# Nanobody variants against an Arthrobacter Hpt domain-containing protein

The target was an Hpt domain-containing protein from Arthrobacter.

Target sequence: MIDYAIESLPLYSPGTLKDLERELENPEACNAFVQISIGMWDQRFYRLSRAAEDRDERLLMDVILSIESSSRMLGLLQLAALAGVLKTRLKHQDLDGVVGLLPSLEQCGTRSMRELQAAYPA

Starting nanobody, numbered sequentially along the chain: EVQLVESGGGLVQPGGSLTLSCAASGSTSSIKIMAWYRQAPGKKRELVAGITNKGLTDYMDSVKGRFTISRDNAKNSVYLQMNSLRAEDTAVYYCAASLNLNLGRQYWGQGTLVTVSS

Here is the predicted structure of the unmutated complex.
């Protein structure tokens, strides 16, 4: 994965959630699920930043993996890719590199949730 | 109008289990999302778990695999099964219900205290 390529990805790609809408045959239920997931973002990032500050590598990895998997499920391609970069750096014991990317991850996450919210108005 | 009543809180040892219950009354057929939040002293309220009327769920990272949210639409109730409890799970737990999809505008119960202490 090339970090430069991350900026070329869409913040939000609708395919995965459109498939979920079809499977459920209930767009309101899909929207409700999206709202729960958006509601988790700020606290998920807060927990990530606290784990980084505490140098708690196990918690840091758990939250990174959670961000990556939830982002893929929601079609948040940039956020998923950036979480993947953090995951790789942590696996290589580059904690300073992970800490250095937290502002970028926060900005990406906030923008991603805004795009998702526009597609699924509350 | 919806009214929510929580129950099931208490004092429990680390590693223990509790089941929280929340009964909804009033205009319950329009509830789209039910959720559990918690607030520890001096900390921000946080969303623990949410569930849609079709059973789709999501969880905060620290409780995933330990807590299970479930819903009984016939009884207009939501439950939180809490296993492998830890000291950091100590908080007042609040049930919340949304009649629309805006989690910033929900009906709330009065809360039930869960204390995890040896």
């Amino acid at each position: 994965m090339i970090d430069y390529a991350i900026e070329s990805l869409p913040l939000y790609s609708p395919g995965t959630l459109k498939d979920l809408e079809r499977e459920l045959e209930n767009p309101e239920a899909c929207n409700a699920f999206v709202q729960i997931s958006i509601g988790m973002w700020d606290q998920r990032f807060y927990r990530l930043s606290r784990a980084a500050e505490d140098r708690d590598e196990r918690l840091l990895m758990d939250v990174i993996l959670s961000i990556e998997s939830s982002s893929r499920m929601l079609g948040l391609l940039q956020l998923a890719a950036l979480a993947g970069v953090l995951k790789t750096r942590l696996k290589h014991q580059d904690l300073d590199g992970v800490v250095g990317l937290l502002p970028s991850l926060e900005q990406c996450g906030t923008r991603s949730m805004r795009e998702l919210q526009a597609a699924y108005p509350a | 109008e919806v009214q929510l009543v929580e129950s099931g809180g208490g004092l429990v040892q680390p590693g223990g289990s509790l089941t929280l219950s929340c009964a909804a009354s009033g205009s319950t057929s329009s509830i789209k999302i039910m959720a559990w939040y918690r607030q520890a002293p001096g900390k921000k309220r946080e969303l623990v778990a949410g569930i849609t009327n079709k059973g789709l769920t999501d969880y905060m990272d620290s409780v995933k695999g330990r807590f299970t949210i479930s819903r009984d639409n016939a009884k207009n109730s939501v439950y939180l099964q809490m296993n492998s409890l830890r000291a950091e799970d100590t908080a007042v737990y609040y049930c919340a219900a949304s009649l629309n999809l805006n989690l910033g505008r929900q009906y709330w119960g009065q809360g039930t205290l869960v204390t995890v202490s040896s």

Every structure and binding outcome here came from computation rather than measurement.

## Round 1: D58Y

The mutation D58Y replaced an aspartate in the binder's CDR2 that hydrogen-bonded to target S37. The predicted binding call was much weaker than for the starting design. The variant could not be placed on the target with confidence. Tyrosine probably fit poorly where a short, charged hydrogen-bond acceptor had been, and D58 was retained.

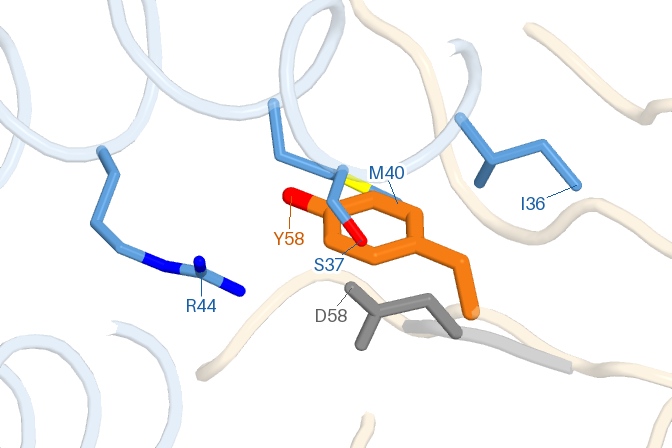
D58Y laid onto the earlier design's pose, with the old side chain gray, the new one orange, and target I36, S37, M40 and R44 blue. These views use one predicted model apiece and draw its polar contacts as dashes; the description keeps to bonds found in a majority of the models.

## Round 2: N53Y

N53, also in CDR2, only grazed target A29. N53Y left the nanobody an about equally good binder in the prediction and was not kept. The tyrosine rested against A29 and hydrogen-bonded to target N26 and E28. Those bonds may merely have replaced bonds to water, so extra contacts need not mean a net gain.

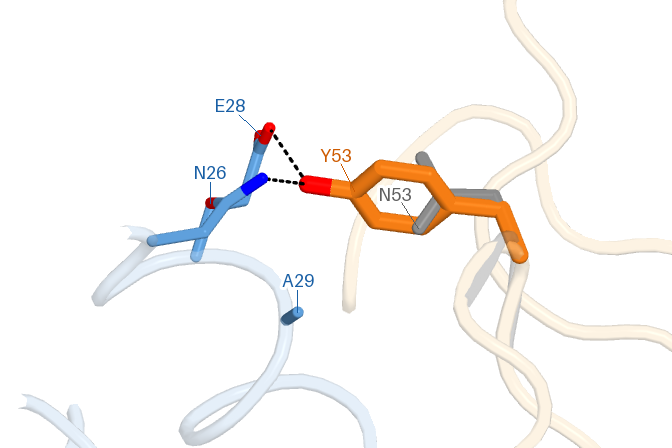
N53Y beside target N26, E28 and A29.

## Round 3: D58I

D58I exchanged the CDR2 partner of target S37 for a branched hydrocarbon. Its computed effect was to weaken binding sharply, so the starting design stood. No reliable pose emerged, but isoleucine's side chain cannot accept a hydrogen bond, which suggested that the aspartate's polar chemistry mattered.

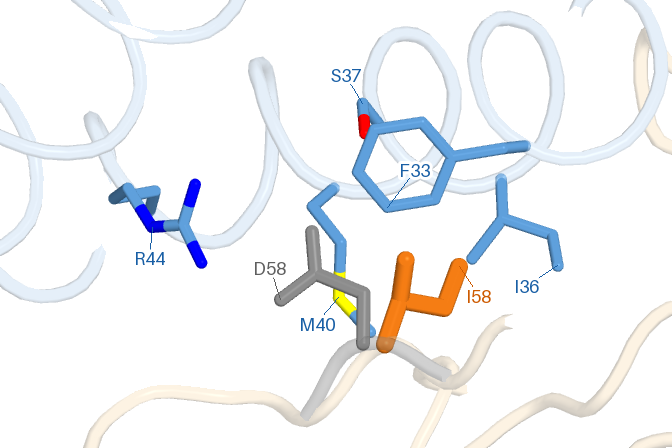
D58I overlaid on the earlier pose, near target F33, I36, S37, M40 and R44.

## Round 4: L56V

L56V shortened a CDR2 leucine that lay against target L24 and F33. Judged against the starting design, the variant's predicted hold was far looser, and it was dropped. Its position on the target was uncertain. Valine is also hydrophobic, so the patch probably depended on leucine's particular reach and shape.

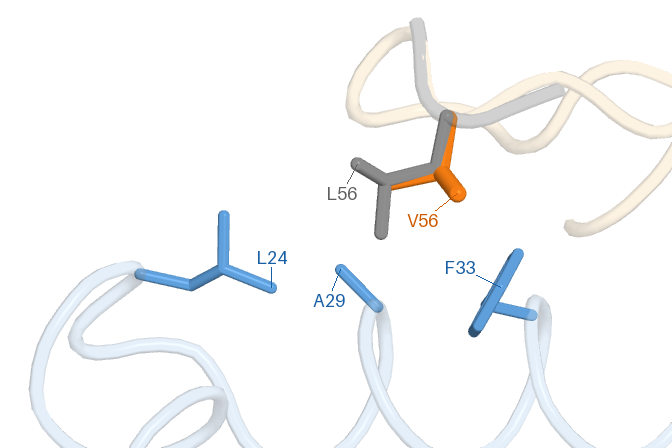
L56V overlaid on the earlier pose, with target L24, A29 and F33.

## Round 5: N53T

N53T put threonine in place of the CDR2 asparagine that skimmed target A29. The computed call was improved binding, and this variant became the best design so far. Threonine met A29 just as lightly, so the contacts did not explain the gain.

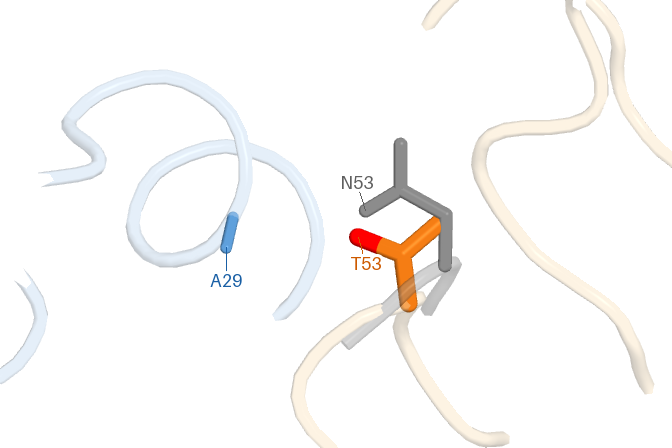
N53T next to target A29.

## Round 6: K54V

In the best design so far, K54 of CDR2 lay along target L24, N26 and A29. K54V made the nanobody a stronger predicted binder and was carried forward with N53T.

Valine kept only the contact with A29. A compact nonpolar group may have suited this spot because it avoided the cost of drawing a polar group away from water. Elsewhere, binder R86 no longer sat near the like-charged target R58, although any part this played was unclear.

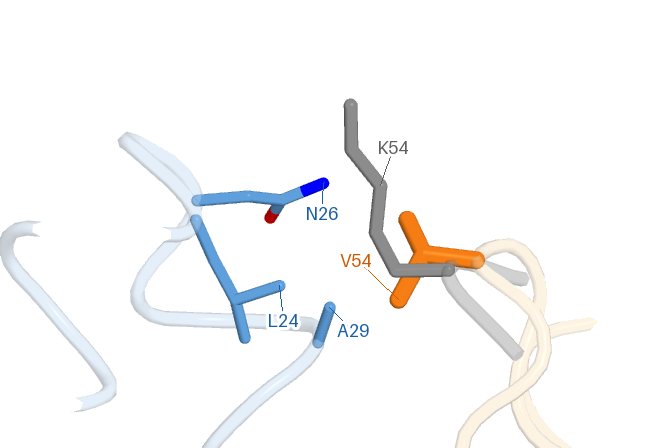
K54V with target L24, N26 and A29.

## Round 7: D58F

Binder D58 now formed a salt bridge with target R44 as well as its hydrogen bond to S37. What D58F did was greatly weaken modelled binding, and it was set aside. There was no dependable pose to inspect, but a phenyl ring could supply neither interaction, which was the likely cause.

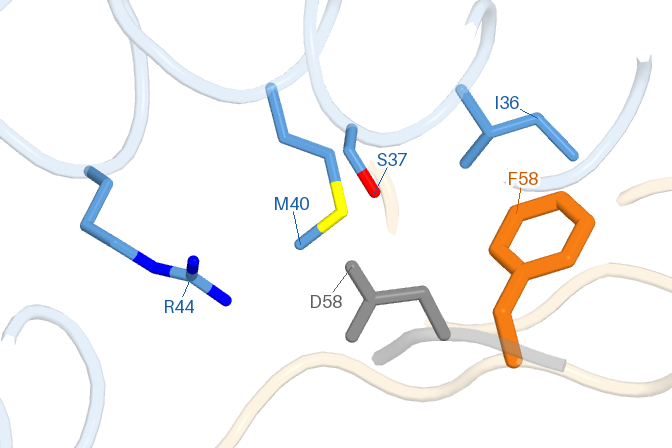
D58F among target I36, S37, M40 and R44.

## Round 8: L56F

L56F placed an aromatic ring where the CDR2 leucine touched target F33. Compared with the best design so far, the variant's expected grip was much looser, so leucine stayed. The complex could not be modelled with confidence. A broad, rigid ring perhaps could not settle into the space that leucine occupied.

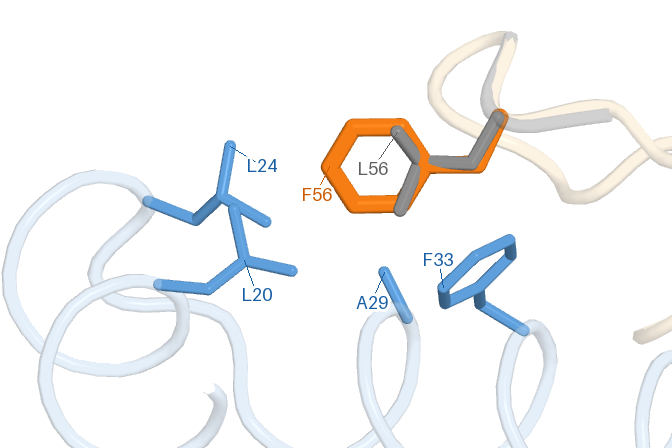
L56F near target L20, L24, A29 and F33.

## Round 9: T52V

T52 in CDR2 sat against target A32 and F33, and T52V swapped its hydroxyl for a methyl group. The prediction called binding far weaker than in the best design so far, and the mutation was discarded. Valine still touched A32 but lost F33. Since the two side chains are nearly the same size, the hydroxyl may have helped hold this residue or its loop in position.

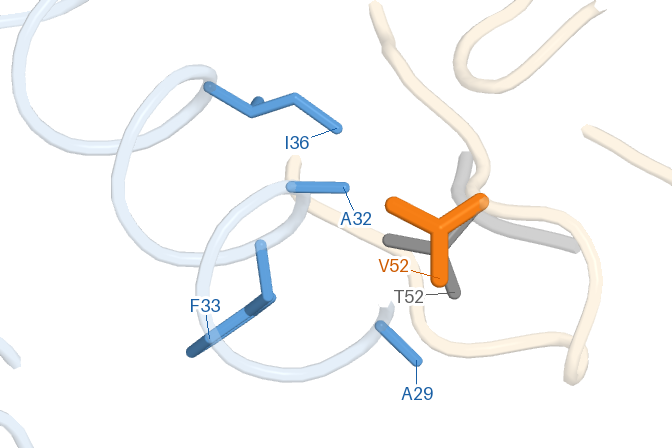
T52V facing target A29, A32, F33 and I36.

## Round 10: L101E

L101 in CDR3 nestled against target N31, A32 and A122. L101E left a much weaker binder by computation and was not adopted. The glutamate kept N31 and A32, lost A122 and pressed against target E28. Repulsion between the two negative charges probably compounded the loss of a hydrophobic side chain.

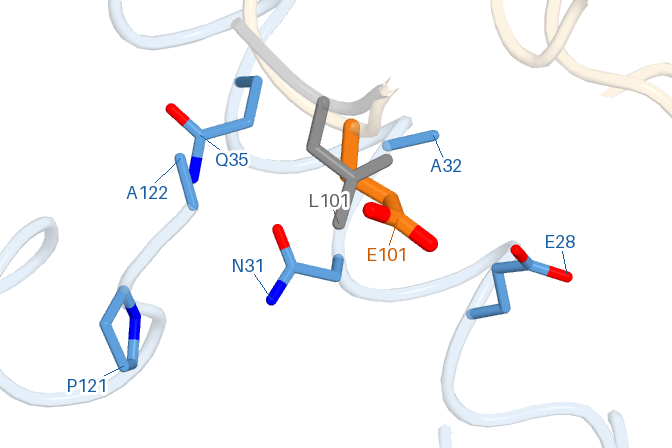
L101E with target E28, N31, A32, Q35, P121 and A122.

## Round 11: D58L

D58L replaced the CDR2 aspartate bonded to target S37 and R44 with a nonpolar residue of similar outline. Its effect was to weaken predicted binding severely, and the aspartate remained.

Leucine contacted target F33, I36, S37 and M40, and binder M60 gained a contact with target M40. However, the hydrogen bond and salt bridge were gone, as was the backbone hydrogen bond between binder Y59 and target R44. The added packing apparently could not make up for this polar network.

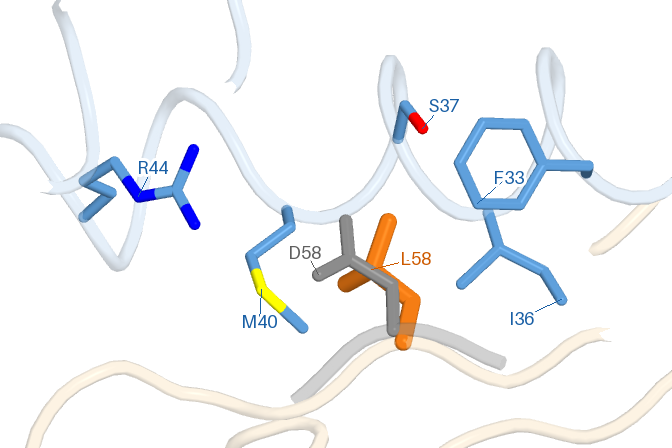
D58L amid target F33, I36, S37, M40 and R44.

## Round 12: L103H

L103H changed a CDR3 leucine that only brushed target Q35, I36 and G39. Against the best design so far, the variant's computed hold was far looser, and it went no further.

Histidine instead grazed target A122. Binder V54 picked up target L24, but binder D58 lost its hydrogen bond to S37, and binder L101 lost A122. These scattered changes suggested that the leucine had helped position other parts of the interface.

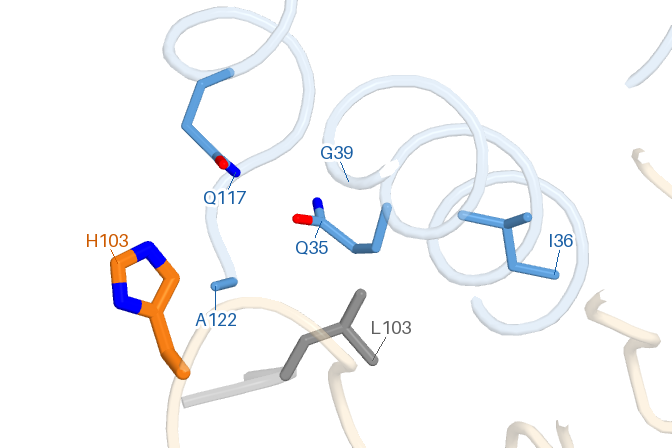
L103H with target Q35, I36, G39, Q117 and A122.

## Round 13: V54T

V54T introduced a hydroxyl at the CDR2 position resting on target A29. The modelled binding call was greatly weakened, so valine was kept. Threonine touched A29 too, leaving no change in contacts to account for the result. A cost for partly burying a polar group was plausible, and would also fit valine's advantage over lysine.

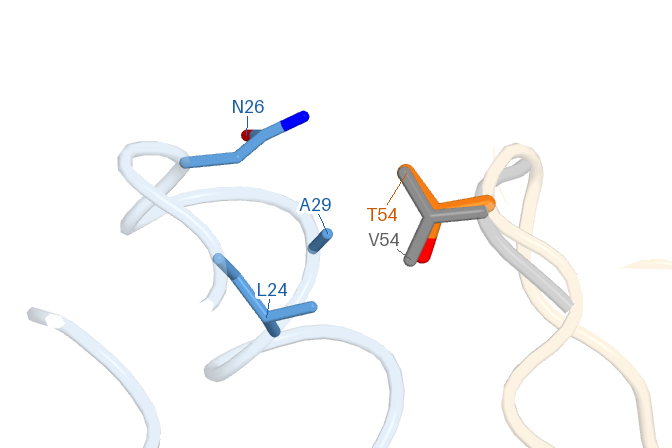
V54T beside target L24, N26 and A29.

## Round 14: T52L

T52L enlarged the CDR2 residue that met target A32 and F33. It left the nanobody a far weaker predicted binder than the best design so far and was dropped. No trustworthy pose was obtained. Together with T52V, this suggested a site suited to threonine's combination of small size and a hydroxyl.

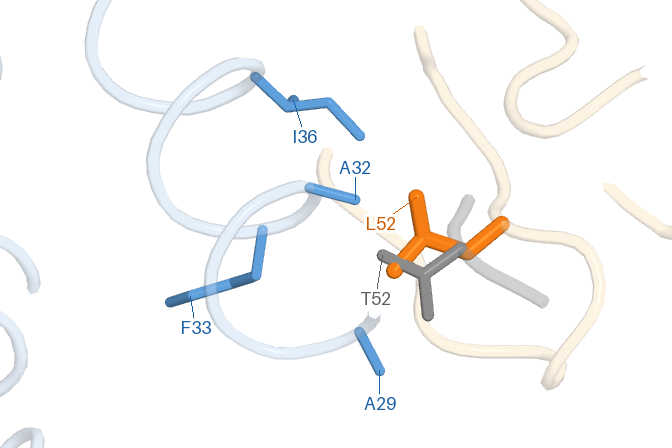
T52L near target A29, A32, F33 and I36.

## Round 15: L56Y

L56Y substituted tyrosine for the CDR2 leucine contacting target F33. The expected effect on binding was a large weakening, and leucine again stayed. The variant's placement was unresolved. With a smaller residue and both aromatic ones faring badly, a close match of shape seemed the likeliest requirement.

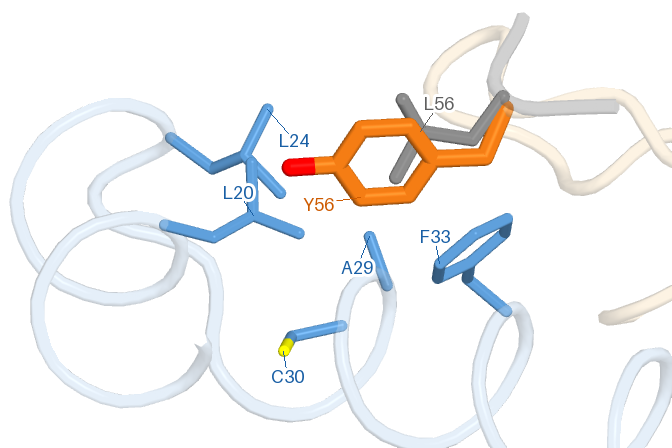
L56Y overlaid on the earlier pose, with target L20, L24, A29, C30 and F33.

## Round 16: T57A

T57A trimmed a CDR2 threonine that had only glancing contact with target F33. Judged against the best design so far, the variant's predicted hold was firmer, and T57A joined N53T and K54V. Alanine itself still hardly met F33, but neighbouring binder D58 now leaned on that ring. The smaller residue may have let this stretch of CDR2 settle more snugly.

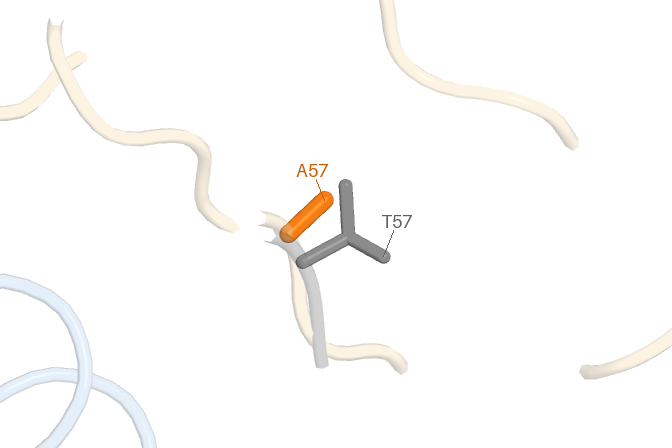
T57A, with no target residue near enough to be drawn.

## Round 17: S30G

S30G removed the side chain of a CDR1 serine that had no consistent contact with the target. The computed binding call was essentially unchanged from the best design so far, and serine was retained. Glycine made no lasting contact either, so the position probably lay outside the working interface.

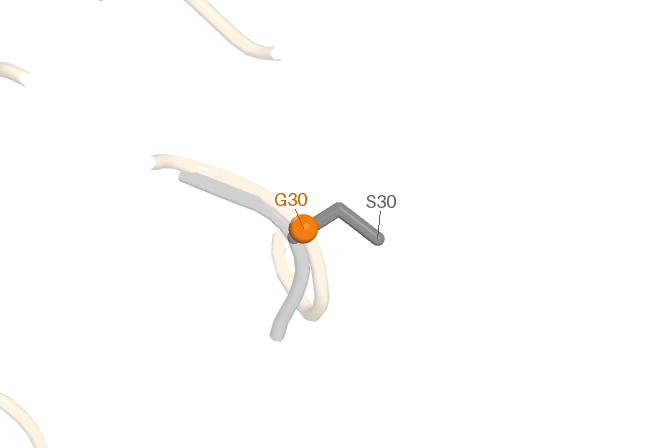
S30G, with no target residue close enough to be shown.

## The final design

The best design overall carried N53T, K54V and T57A, all in CDR2. Its predicted binding was far better than that of the starting nanobody, and its interface was modelled with confidence.

Final sequence: EVQLVESGGGLVQPGGSLTLSCAASGSTSSIKIMAWYRQAPGKKRELVAGITTVGLADYMDSVKGRFTISRDNAKNSVYLQMNSLRAEDTAVYYCAASLNLNLGRQYWGQGTLVTVSS

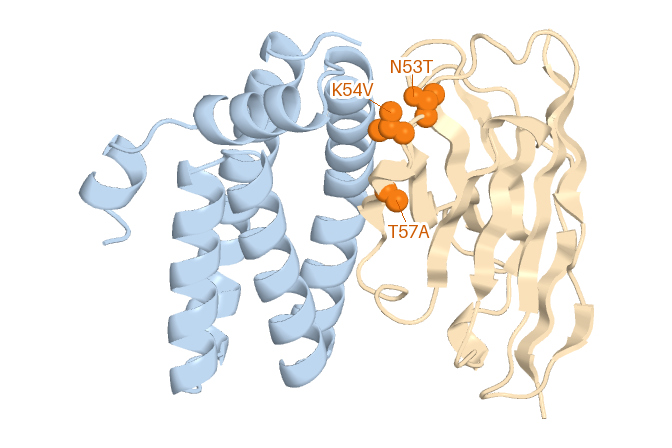
The whole final complex, with the target pale blue, the binder pale orange and the side chains that differ from the start as orange spheres.

## What this target wants from a binder

The predictions favored a closely fitted CDR2. Binder position 58 called for aspartate, which hydrogen-bonded to target S37 and formed a salt bridge with R44. Position 56 called for leucine, against target L20 and F33, and position 52 for threonine, against A32 and F33. Around these, the preferred residues were a compact, nonpolar valine at 54, threonine at 53 and alanine at 57, although the last two had little direct contact.

In CDR3, the predictions favored leucine at 101, against target N31, A32 and A122, and at 103, with only one alternative tried at each. The final model also had salt bridges from binder K32 to target E28 and from binder D61 to target R44. Binder I33 lay on target A32 and I36, and binder L47 on target M40. Those binder positions were never varied, so their importance remained untested.

The changes to avoid, by these predictions, were aromatic or aliphatic replacements at 58, shorter or aromatic ones at 56, nonpolar ones at 52, polar ones at 54, histidine at 103 and a negative charge at 101 beside target E28. Matching the shape and polarity of each site appeared to matter more than adding contacts.